Mutating a minibinder against a thioredoxin domain-containing protein

An isoleucine on a helix near the target's C-terminus offers a greasy side chain to two helices of a 64-residue minibinder. The target is a thioredoxin domain-containing protein from Pseudomonadota, possibly one domain of a larger protein. Every structure here is predicted and every outcome is inferred from those structures, with nothing measured.

Target sequence: MALMYTPDEKQNLKAPHFENLLGTDGEKYNLQKVQKESGFLVMFICNHCPYVKGIMDRLPQTMEKLQKMGFGVIAINSNDAIEYEEDNFDNMVTFAKNNKFTFPYVVDEKNIVADQYEAICTPDFFLFNADGNLEYRGRLDSSGKNPASEETVPELLNAAQEIAIGGSFSGKQIPSMGCSIKRSHSDSD

Starting binder: QVEIEPIEFESFDDFMVKLIELAAKGNLEEFEAYLEEYAGNFEEFTEETRQALLALLERQRRRR

Modelled complex:
């Protein structure tokens, strides 16, 4: 497992387009379906990374709060499912069901969307405002992969509140740490 | 006058999420009622926060 940190430098990014991504619910998703009045979150996760599993006690609840606040939410699995069978579609369906996801969980074959977003690891969170401009790229909260406590600062949720109210986030973003995205082999065309 | 259901908010974050939800859904009369009824219950609620929420309310009313 290779550990990666997302950039700590705020970047100017207009949300890259994607379309026809197959979700665990059998539906196809594009960026337009995710865009909502307050903005939207694109997150890169997988089924087996300890840093994704370590936040599952609070990630679905945080996403429900974002959805209530008028954000769209989508989770993307970009890992090579041939070499890493735990990330195959059937296991994605099971993962979404067991964790009661209220948002689409979709397949990004051959890392196409991950490359467009310059996603580095799982989890990697990209929080966009209503205009599709990136306002927060950082960790879910201050507990990282460890259990939440009453001292946990819900940094992503706080950023989402500021974006929903004023359209931007000006605070400090703290890098997410996680497992490197498992890339597809080019010789398997 | 808009009557609201009483809510025992467990945290300031839950209060803020509720207000933002009401604004996003266009329930602006309830938004204003909850803001007036419960803002005083939270030490975290600053005048800057209040002004930002009132500006949000005004923007949402223009979309009607």
């Amino acid at each position: 497992m290779a550990l990666m940190y997302t950039p700590d430098e705020k970047q100017n990014l207009k949300a890259p387009h994607f379309e026809n991504l197959l979700g665990t619910d059998g539906e196809k998703y594009n960026l337009q379906k995710v865009q909502k009045e307050s903005g939207f979150l694109v997150m890169f996760i997988c089924n087996h990374c300890p840093y994704v599993k370590g936040i599952m006690d609070r990630l679905p609840q945080t996403m429900e709060k974002l959805q209530k606040m008028g954000f769209g939410v989508i989770a993307i699995n970009s890992n090579d499912a041939i070499e890493y069978e735990e990330d195959n579609f059937d296991n994605m369906v099971t993962f979404a069901k067991n964790n009661k996801f209220t948002f689409p969980y979709v397949v990004d074959e051959k890392n196409i969307v991950a490359d467009q977003y310059e996603a580095i690891c799982t989890p990697d969170f990209f929080l966009f405002n209503a205009d599709g401009n990136l306002e927060y790229r950082g960790r879910l909260d201050s507990s990282g992969k460890n259990p939440a406590s009453e001292e946990t600062v819900p940094e992503l949720l706080n950023a989402a509140q500021e974006i929903a109210i004023g359209g931007s986030f000006s605070g400090k973003q703290i890098p997410s740490m996680g497992c490197s995205i498992k890339r597809s082999h080019s010789d398997s065309d | 006058q808009v009557e609201i259901e009483p809510i025992e908010f467990e945290s300031f974050d839950d209060f803020m999420v509720k207000l933002i939800e009401l604004a996003a859904k266009g329930n602006l009369e309830e938004f204003e009622a909850y803001l007036e009824e419960y803002a005083g219950n939270f030490e975290e609620f600053t005048e800057e926060t209040r002004q930002a929420l009132l500006a949000l309310l005004e923007r949402q009313r223009r979309r009607r």

That isoleucine is I165. The starting binder reaches it from helices 1 and 3, while helix 1 also lies against the target's L157, Q161, K65, K68 and M69. Each mutant is made from the running best, initially the starting design, and compared with it. Mutations always refer to the binder.

1. Q: What does L53R+L56M do? Both positions are in helix 3, where L53 rests against the target's I165 and L56 grazes A164 and I165. A: Predicted affinity falls sharply, and the mutant cannot be placed reliably on the target. Arginine probably suits this greasy patch poorly, though the methionine may share the blame.

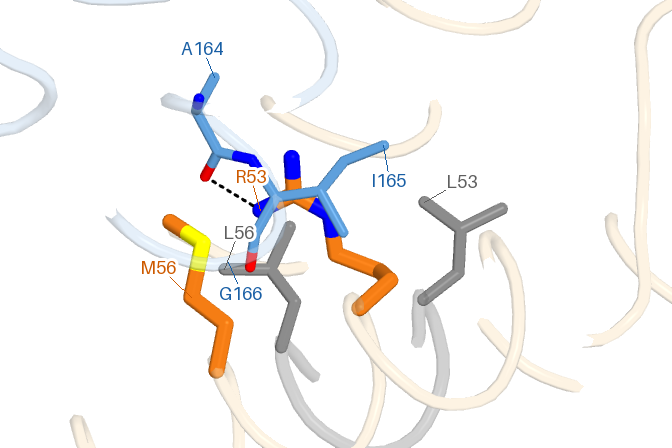
L53R+L56M beside target A164, I165 and G166, with old side chains in gray, new ones in orange and target residues in blue. Throughout, dashed lines are the polar contacts of just the one model drawn; the discussion ignores those that don't recur across predictions.

2. Q: What happens when two helix 1 side chains are shortened by V17A+E21D? V17 sits against the target's K65, K68 and M69, and E21 lies along K68. A: Predicted binding is far weaker, with no dependable bound structure. Lysine has a hydrocarbon stem that can pack much as methionine does, and the shorter replacements may no longer reach these surfaces.

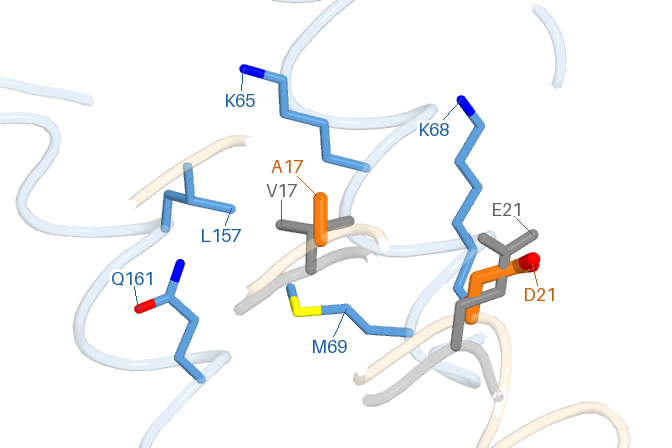
V17A+E21D, overlaid on the earlier pose, with target K65, K68 and M69.

3. Q: How does D13V+I20T+E21R fare? In helix 1, D13 touches the target's L157, I20 nestles among M69, Q161 and I165, and E21 meets K68. A: The modelled interface deteriorates badly, leaving no trustworthy pose. Threonine brings a hydroxyl to a largely nonpolar spot, and arginine puts positive charge beside a lysine. Either could be costly, and the valine's effect is unknown.

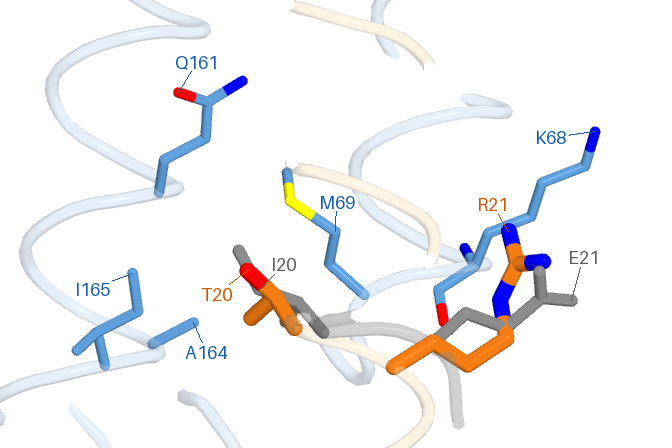
I20T and E21R, overlaid on the earlier pose, with target K68, M69, Q161 and I165.

4. Q: What about the paired histidines of I20H+R59H? I20 contacts the target's M69, Q161 and I165, while R59 in helix 3 hydrogen-bonds to the backbone of I165. A: There is a large decrease in predicted affinity, and the binder's placement becomes uncertain. A flat, polar ring may fit poorly where isoleucine sat, and histidine may be too short to make arginine's hydrogen bond.

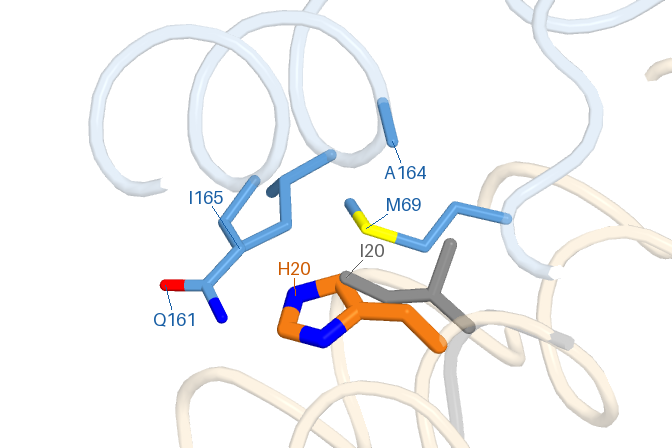
I20H beside target M69, Q161, A164 and I165.

5. Q: What does D13H+I20H do? It replaces the aspartate against the target's L157 and the isoleucine among M69, Q161 and I165. A: Predicted binding is again much weaker, and no credible complex emerges. R59 is intact this time, so suspicion falls on the shared I20H, although that mutation is never tested alone.

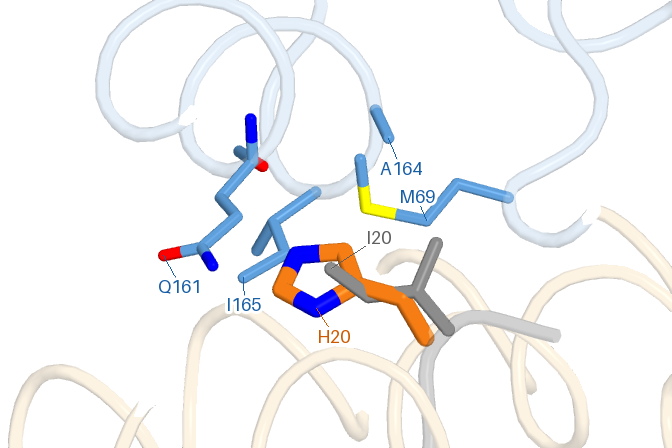
I20H, overlaid on the earlier pose, with target M69, Q161, A164 and I165.

6. Q: What follows from D14W+M16T in helix 1? D14 forms a salt bridge with the target's K65, and M16 brushes Q161 and I165. A: Predicted affinity drops steeply, and the binding position is unresolved. Tryptophan cannot pair its way into a salt bridge, while threonine is shorter than methionine and less comfortable in a helix. Both are plausible costs.

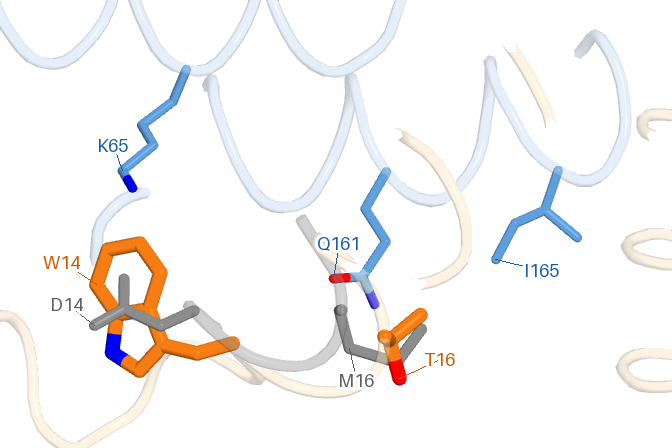
D14W+M16T beside target K65, Q161 and I165.

7. Q: How does M16N+A52Y+R59F compare? M16 lightly touches the target's Q161 and I165, A52 in helix 3 just reaches I165, and R59 bonds to that residue's backbone. A: The modelled interface deteriorates severely, with no reliable pose to inspect. Phenylalanine cannot supply the side-chain hydrogen bond, tyrosine may crowd the space alanine occupied, and asparagine removes nonpolar surface.

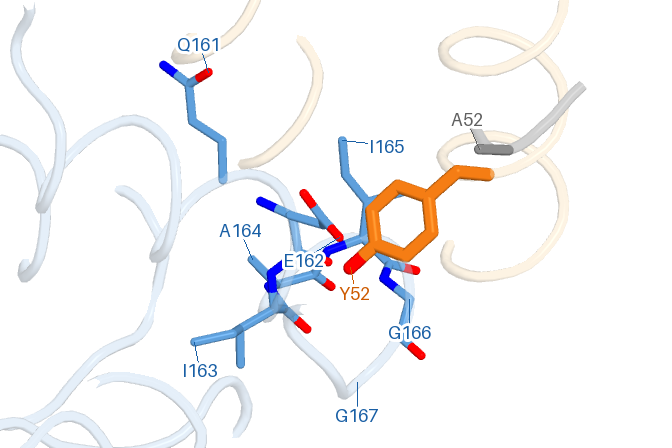
A52Y, overlaid on the earlier pose, with the target stretch from Q161 to G167.

8. Q: What is the effect of D13Q+I20V+A24E along helix 1? D13 touches the target's L157, I20 meets M69, Q161 and I165, and A24 skims M69. A: Predicted affinity decreases greatly. Q13 now contacts P154 instead of L157, and V20 keeps M69 and I165 but loses Q161. E24 hydrogen-bonds to the target's S38 yet sits close to E37. Repulsion between the glutamates and thinner packing at position 20 probably outweigh the new bond.

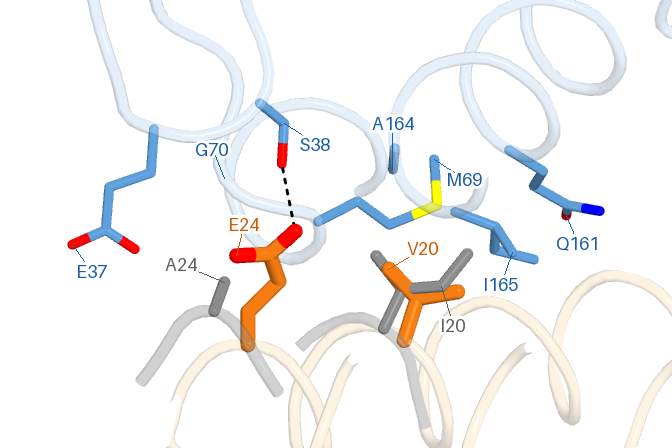
I20V and A24E beside target E37, S38, M69, Q161 and I165.

9. Q: What does D13S+L56F do? D13 lies against the target's L157, and L56 makes only glancing contact with A164 and I165. A: Predicted affinity rises, and this mutant becomes the running best. S13 hydrogen-bonds to the target's Q161, with backbone bonding as well, and F56 packs against I165. The binder's M16 now settles against Q161, and V17 against L157. A small polar residue may let helix 1 seat more snugly while the aromatic ring covers I165 better, but their contributions cannot be separated.

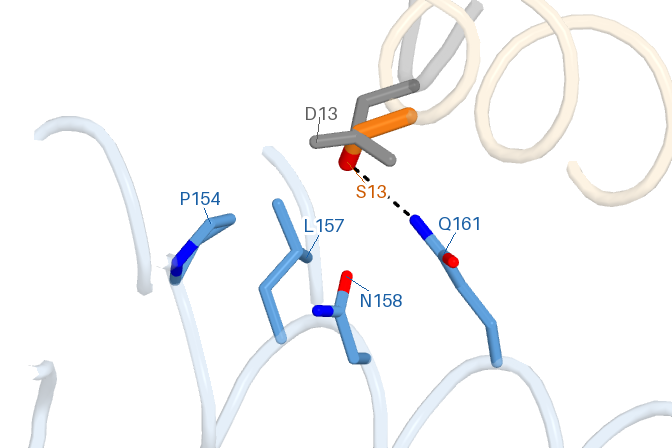
D13S beside target P154, L157, N158 and Q161.

10. Q: What about A23V+E29D+E43P? These positions lie in helix 1, helix 2 and a loop, respectively, and none has a lasting contact with the target. A: Predicted binding is weaker. The new residues also stay clear of the target, yet the binder's M16 loses Q161 and I20 loses a contact with A164 present in the running best. The cause is not evident from the contacts, though valine and aspartate both favor helices less than the residues they replace.

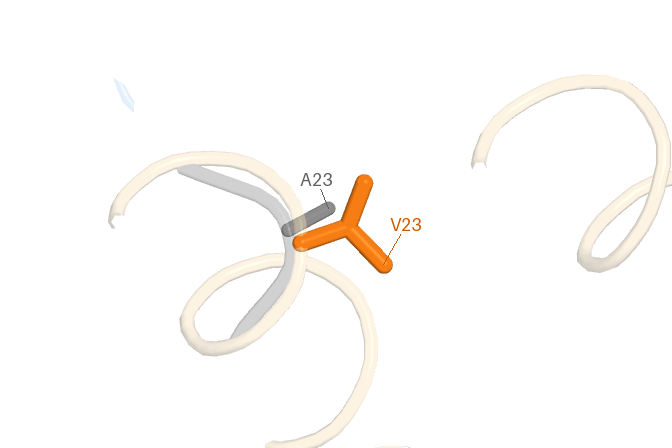
A23V, with no target residue near enough to be drawn.

11. Q: How does I20V+L53F fare? I20 fits among the target's M69, Q161, A164 and I165, and L53 leans on I165. A: Down goes predicted affinity, by a wide margin, and no convincing pose remains. Both replacements are hydrophobic, which suggests that shape matters too: valine may leave a gap, and phenylalanine may crowd the neighboring F56.

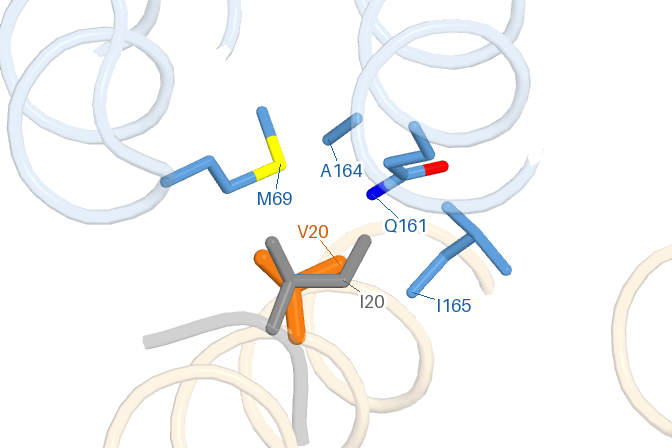
I20V beside target M69, Q161, A164 and I165.

12. Q: What does A24L+F31A+T49V do? A24 is at the fringe of the target's K68, M69 and G70, while F31 in helix 2 and T49 in helix 3 have no persistent target contact. A: Predicted affinity is essentially unchanged, so the running best stays. L24 packs against the target's E37 and M69, and V17 gains K68, while A31 and V49 remain off the interface. However, S13 loses a hydrogen bond to Q161, V17 leaves L157, and L53 leaves I165. The gains and losses may simply cancel.

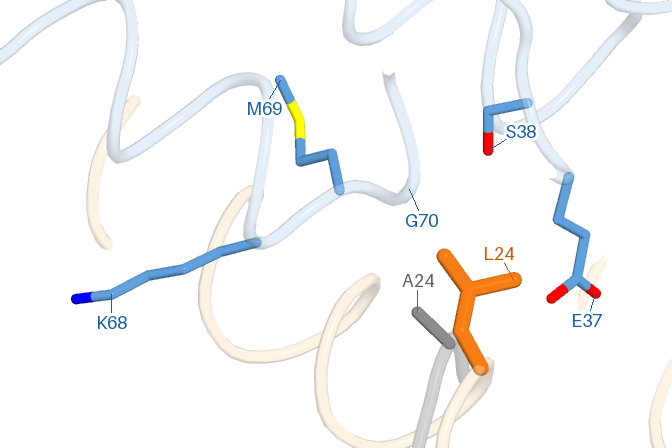
A24L beside target E37, S38, K68, M69 and G70.

13. Q: What happens with S13N+A24L+F45L? S13 hydrogen-bonds to the target's Q161, A24 skims K68, M69 and G70, and F45 is a loop residue without a steady target contact. A: The modelled interface improves, making this the running best, with F56 carried along. N13 packs against L157 and Q161 and hydrogen-bonds to N158 and Q161. L24 again meets E37 and M69, V17 trades L157 for K68, and L45 stays off the target. Asparagine's amide can both donate and accept hydrogen bonds, which seems well suited to these target amides, though no mutation here is isolated.

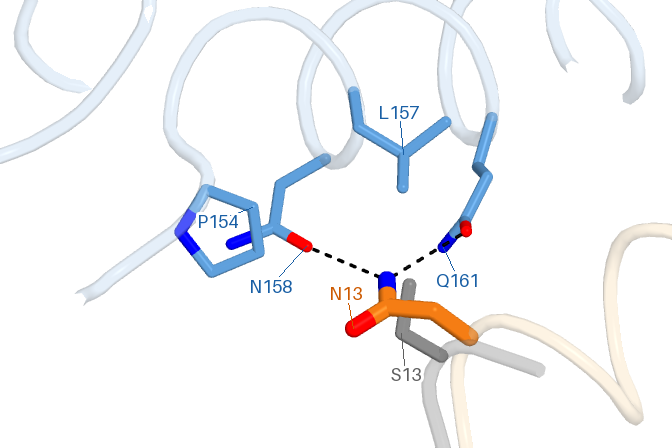
S13N beside target P154, L157, N158 and Q161.

14. Q: How does L24E+F56I compare? L24 rests on the target's E37 and M69, and F56 on I165. A: Predicted binding is much weaker, and the binder shifts. E24 has no stable target contact, while I56 touches E162, I165 and G166. The binder's F31 now reaches I165, and N13 moves to K65, losing its packing on L157 and its bonds to N158 and Q161. As in mutant 8, glutamate at 24 may be repelled by E37, although losing the aromatic ring could also drive the shift.

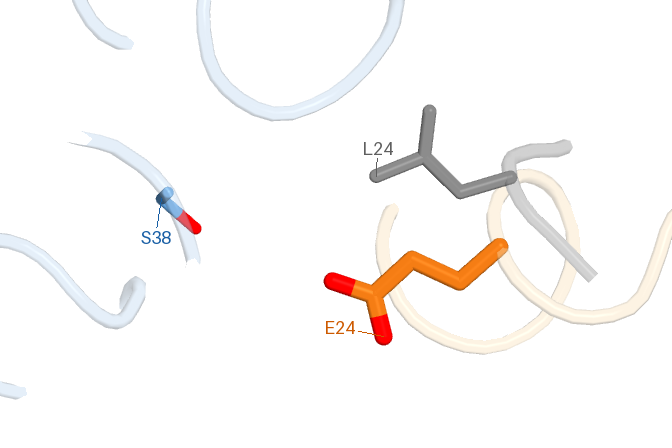
L24E near target S38, with the old binder overlaid on the new pose.

15. Q: What is the effect of N13R+I20V+L24G? N13 bonds to the target's N158 and Q161 and packs on L157 and Q161, I20 sits among M69, Q161, A164 and I165, and L24 covers E37 and M69. A: A steep fall in predicted affinity follows, with no well-defined complex. Arginine is probably too long for asparagine's bonding arrangement, valine trims the central packing, and glycine removes a side chain while likely loosening the helix.

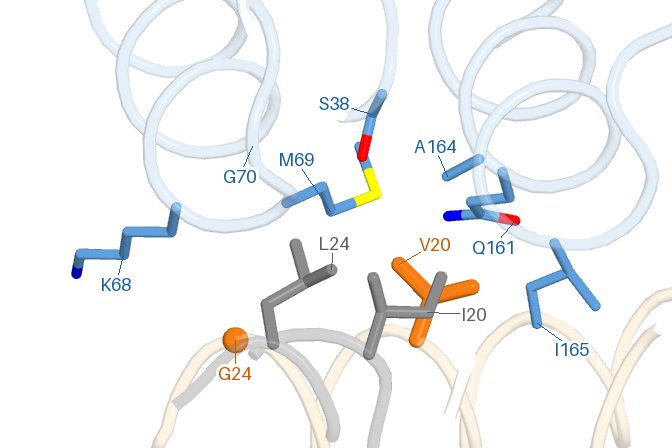
I20V and L24G beside target K68, M69, Q161, A164 and I165.

16. Q: What does I20P+E21I+F56D do? I20 contacts the target's M69, Q161, A164 and I165, E21 lies along K68, and F56 covers I165. A: The modelled interface deteriorates drastically, and the binder finds no dependable position. Proline probably disrupts helix 1, isoleucine removes the negative charge beside K68, and aspartate brings charge to a nonpolar surface.

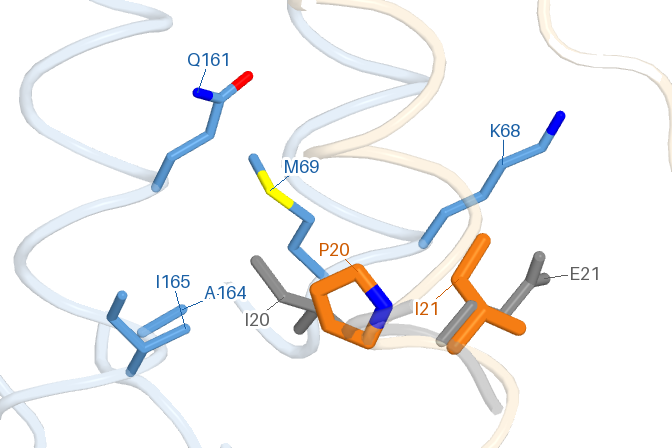
I20P and E21I, overlaid on the earlier pose, with target K68, M69, Q161 and I165.

The overall best is mutant 13, which differs from the start by D13N+A24L+F45L+L56F. Its predicted binding is far stronger than the starting design's, and its interface is modelled with confidence.

Final binder: QVEIEPIEFESFNDFMVKLIELALKGNLEEFEAYLEEYAGNFEELTEETRQALLAFLERQRRRR

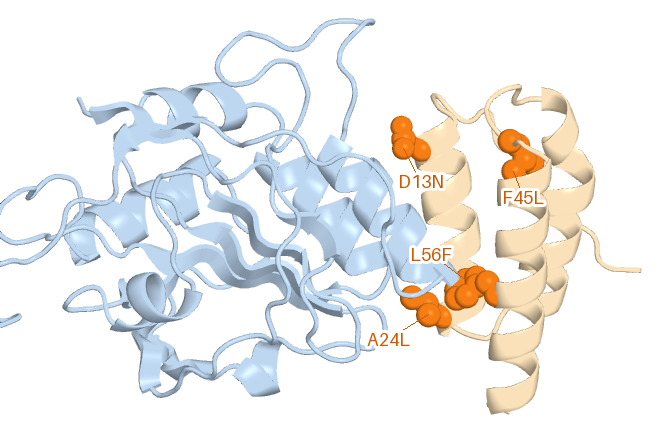
The whole final complex, with the target in pale blue, the binder in pale orange and side chains that differ from the start as orange spheres.

What does this target want from a binder? The predictions favor a hydrophobic center over its M69, A164 and I165. Isoleucine at binder position 20 spans that patch, and every mutant replacing it fares far worse, though always with other mutations present. V17 packs on K68 and M69, L24 extends the cover to M69 and E37, and L53 and F56 enclose I165 from helix 3.

Around that center, the predictions favor a short, neutral hydrogen-bonding residue at 13, asparagine in the best design, facing the target's N158 and Q161, with M16 also against Q161. They favor keeping the acidic D14 and E21 beside the target's K65 and K68. Arginine suits the end of helix 3, where R59 bonds to the backbone of I165 and R63 forms a salt bridge with E37.

The modelled results argue against charged residues at 53 or 56, glutamate at 24 near the target's E37, smaller side chains at 17 or 20, and polar residues or proline at 20. They also suggest caution with helix-weakening mutations, even away from the interface.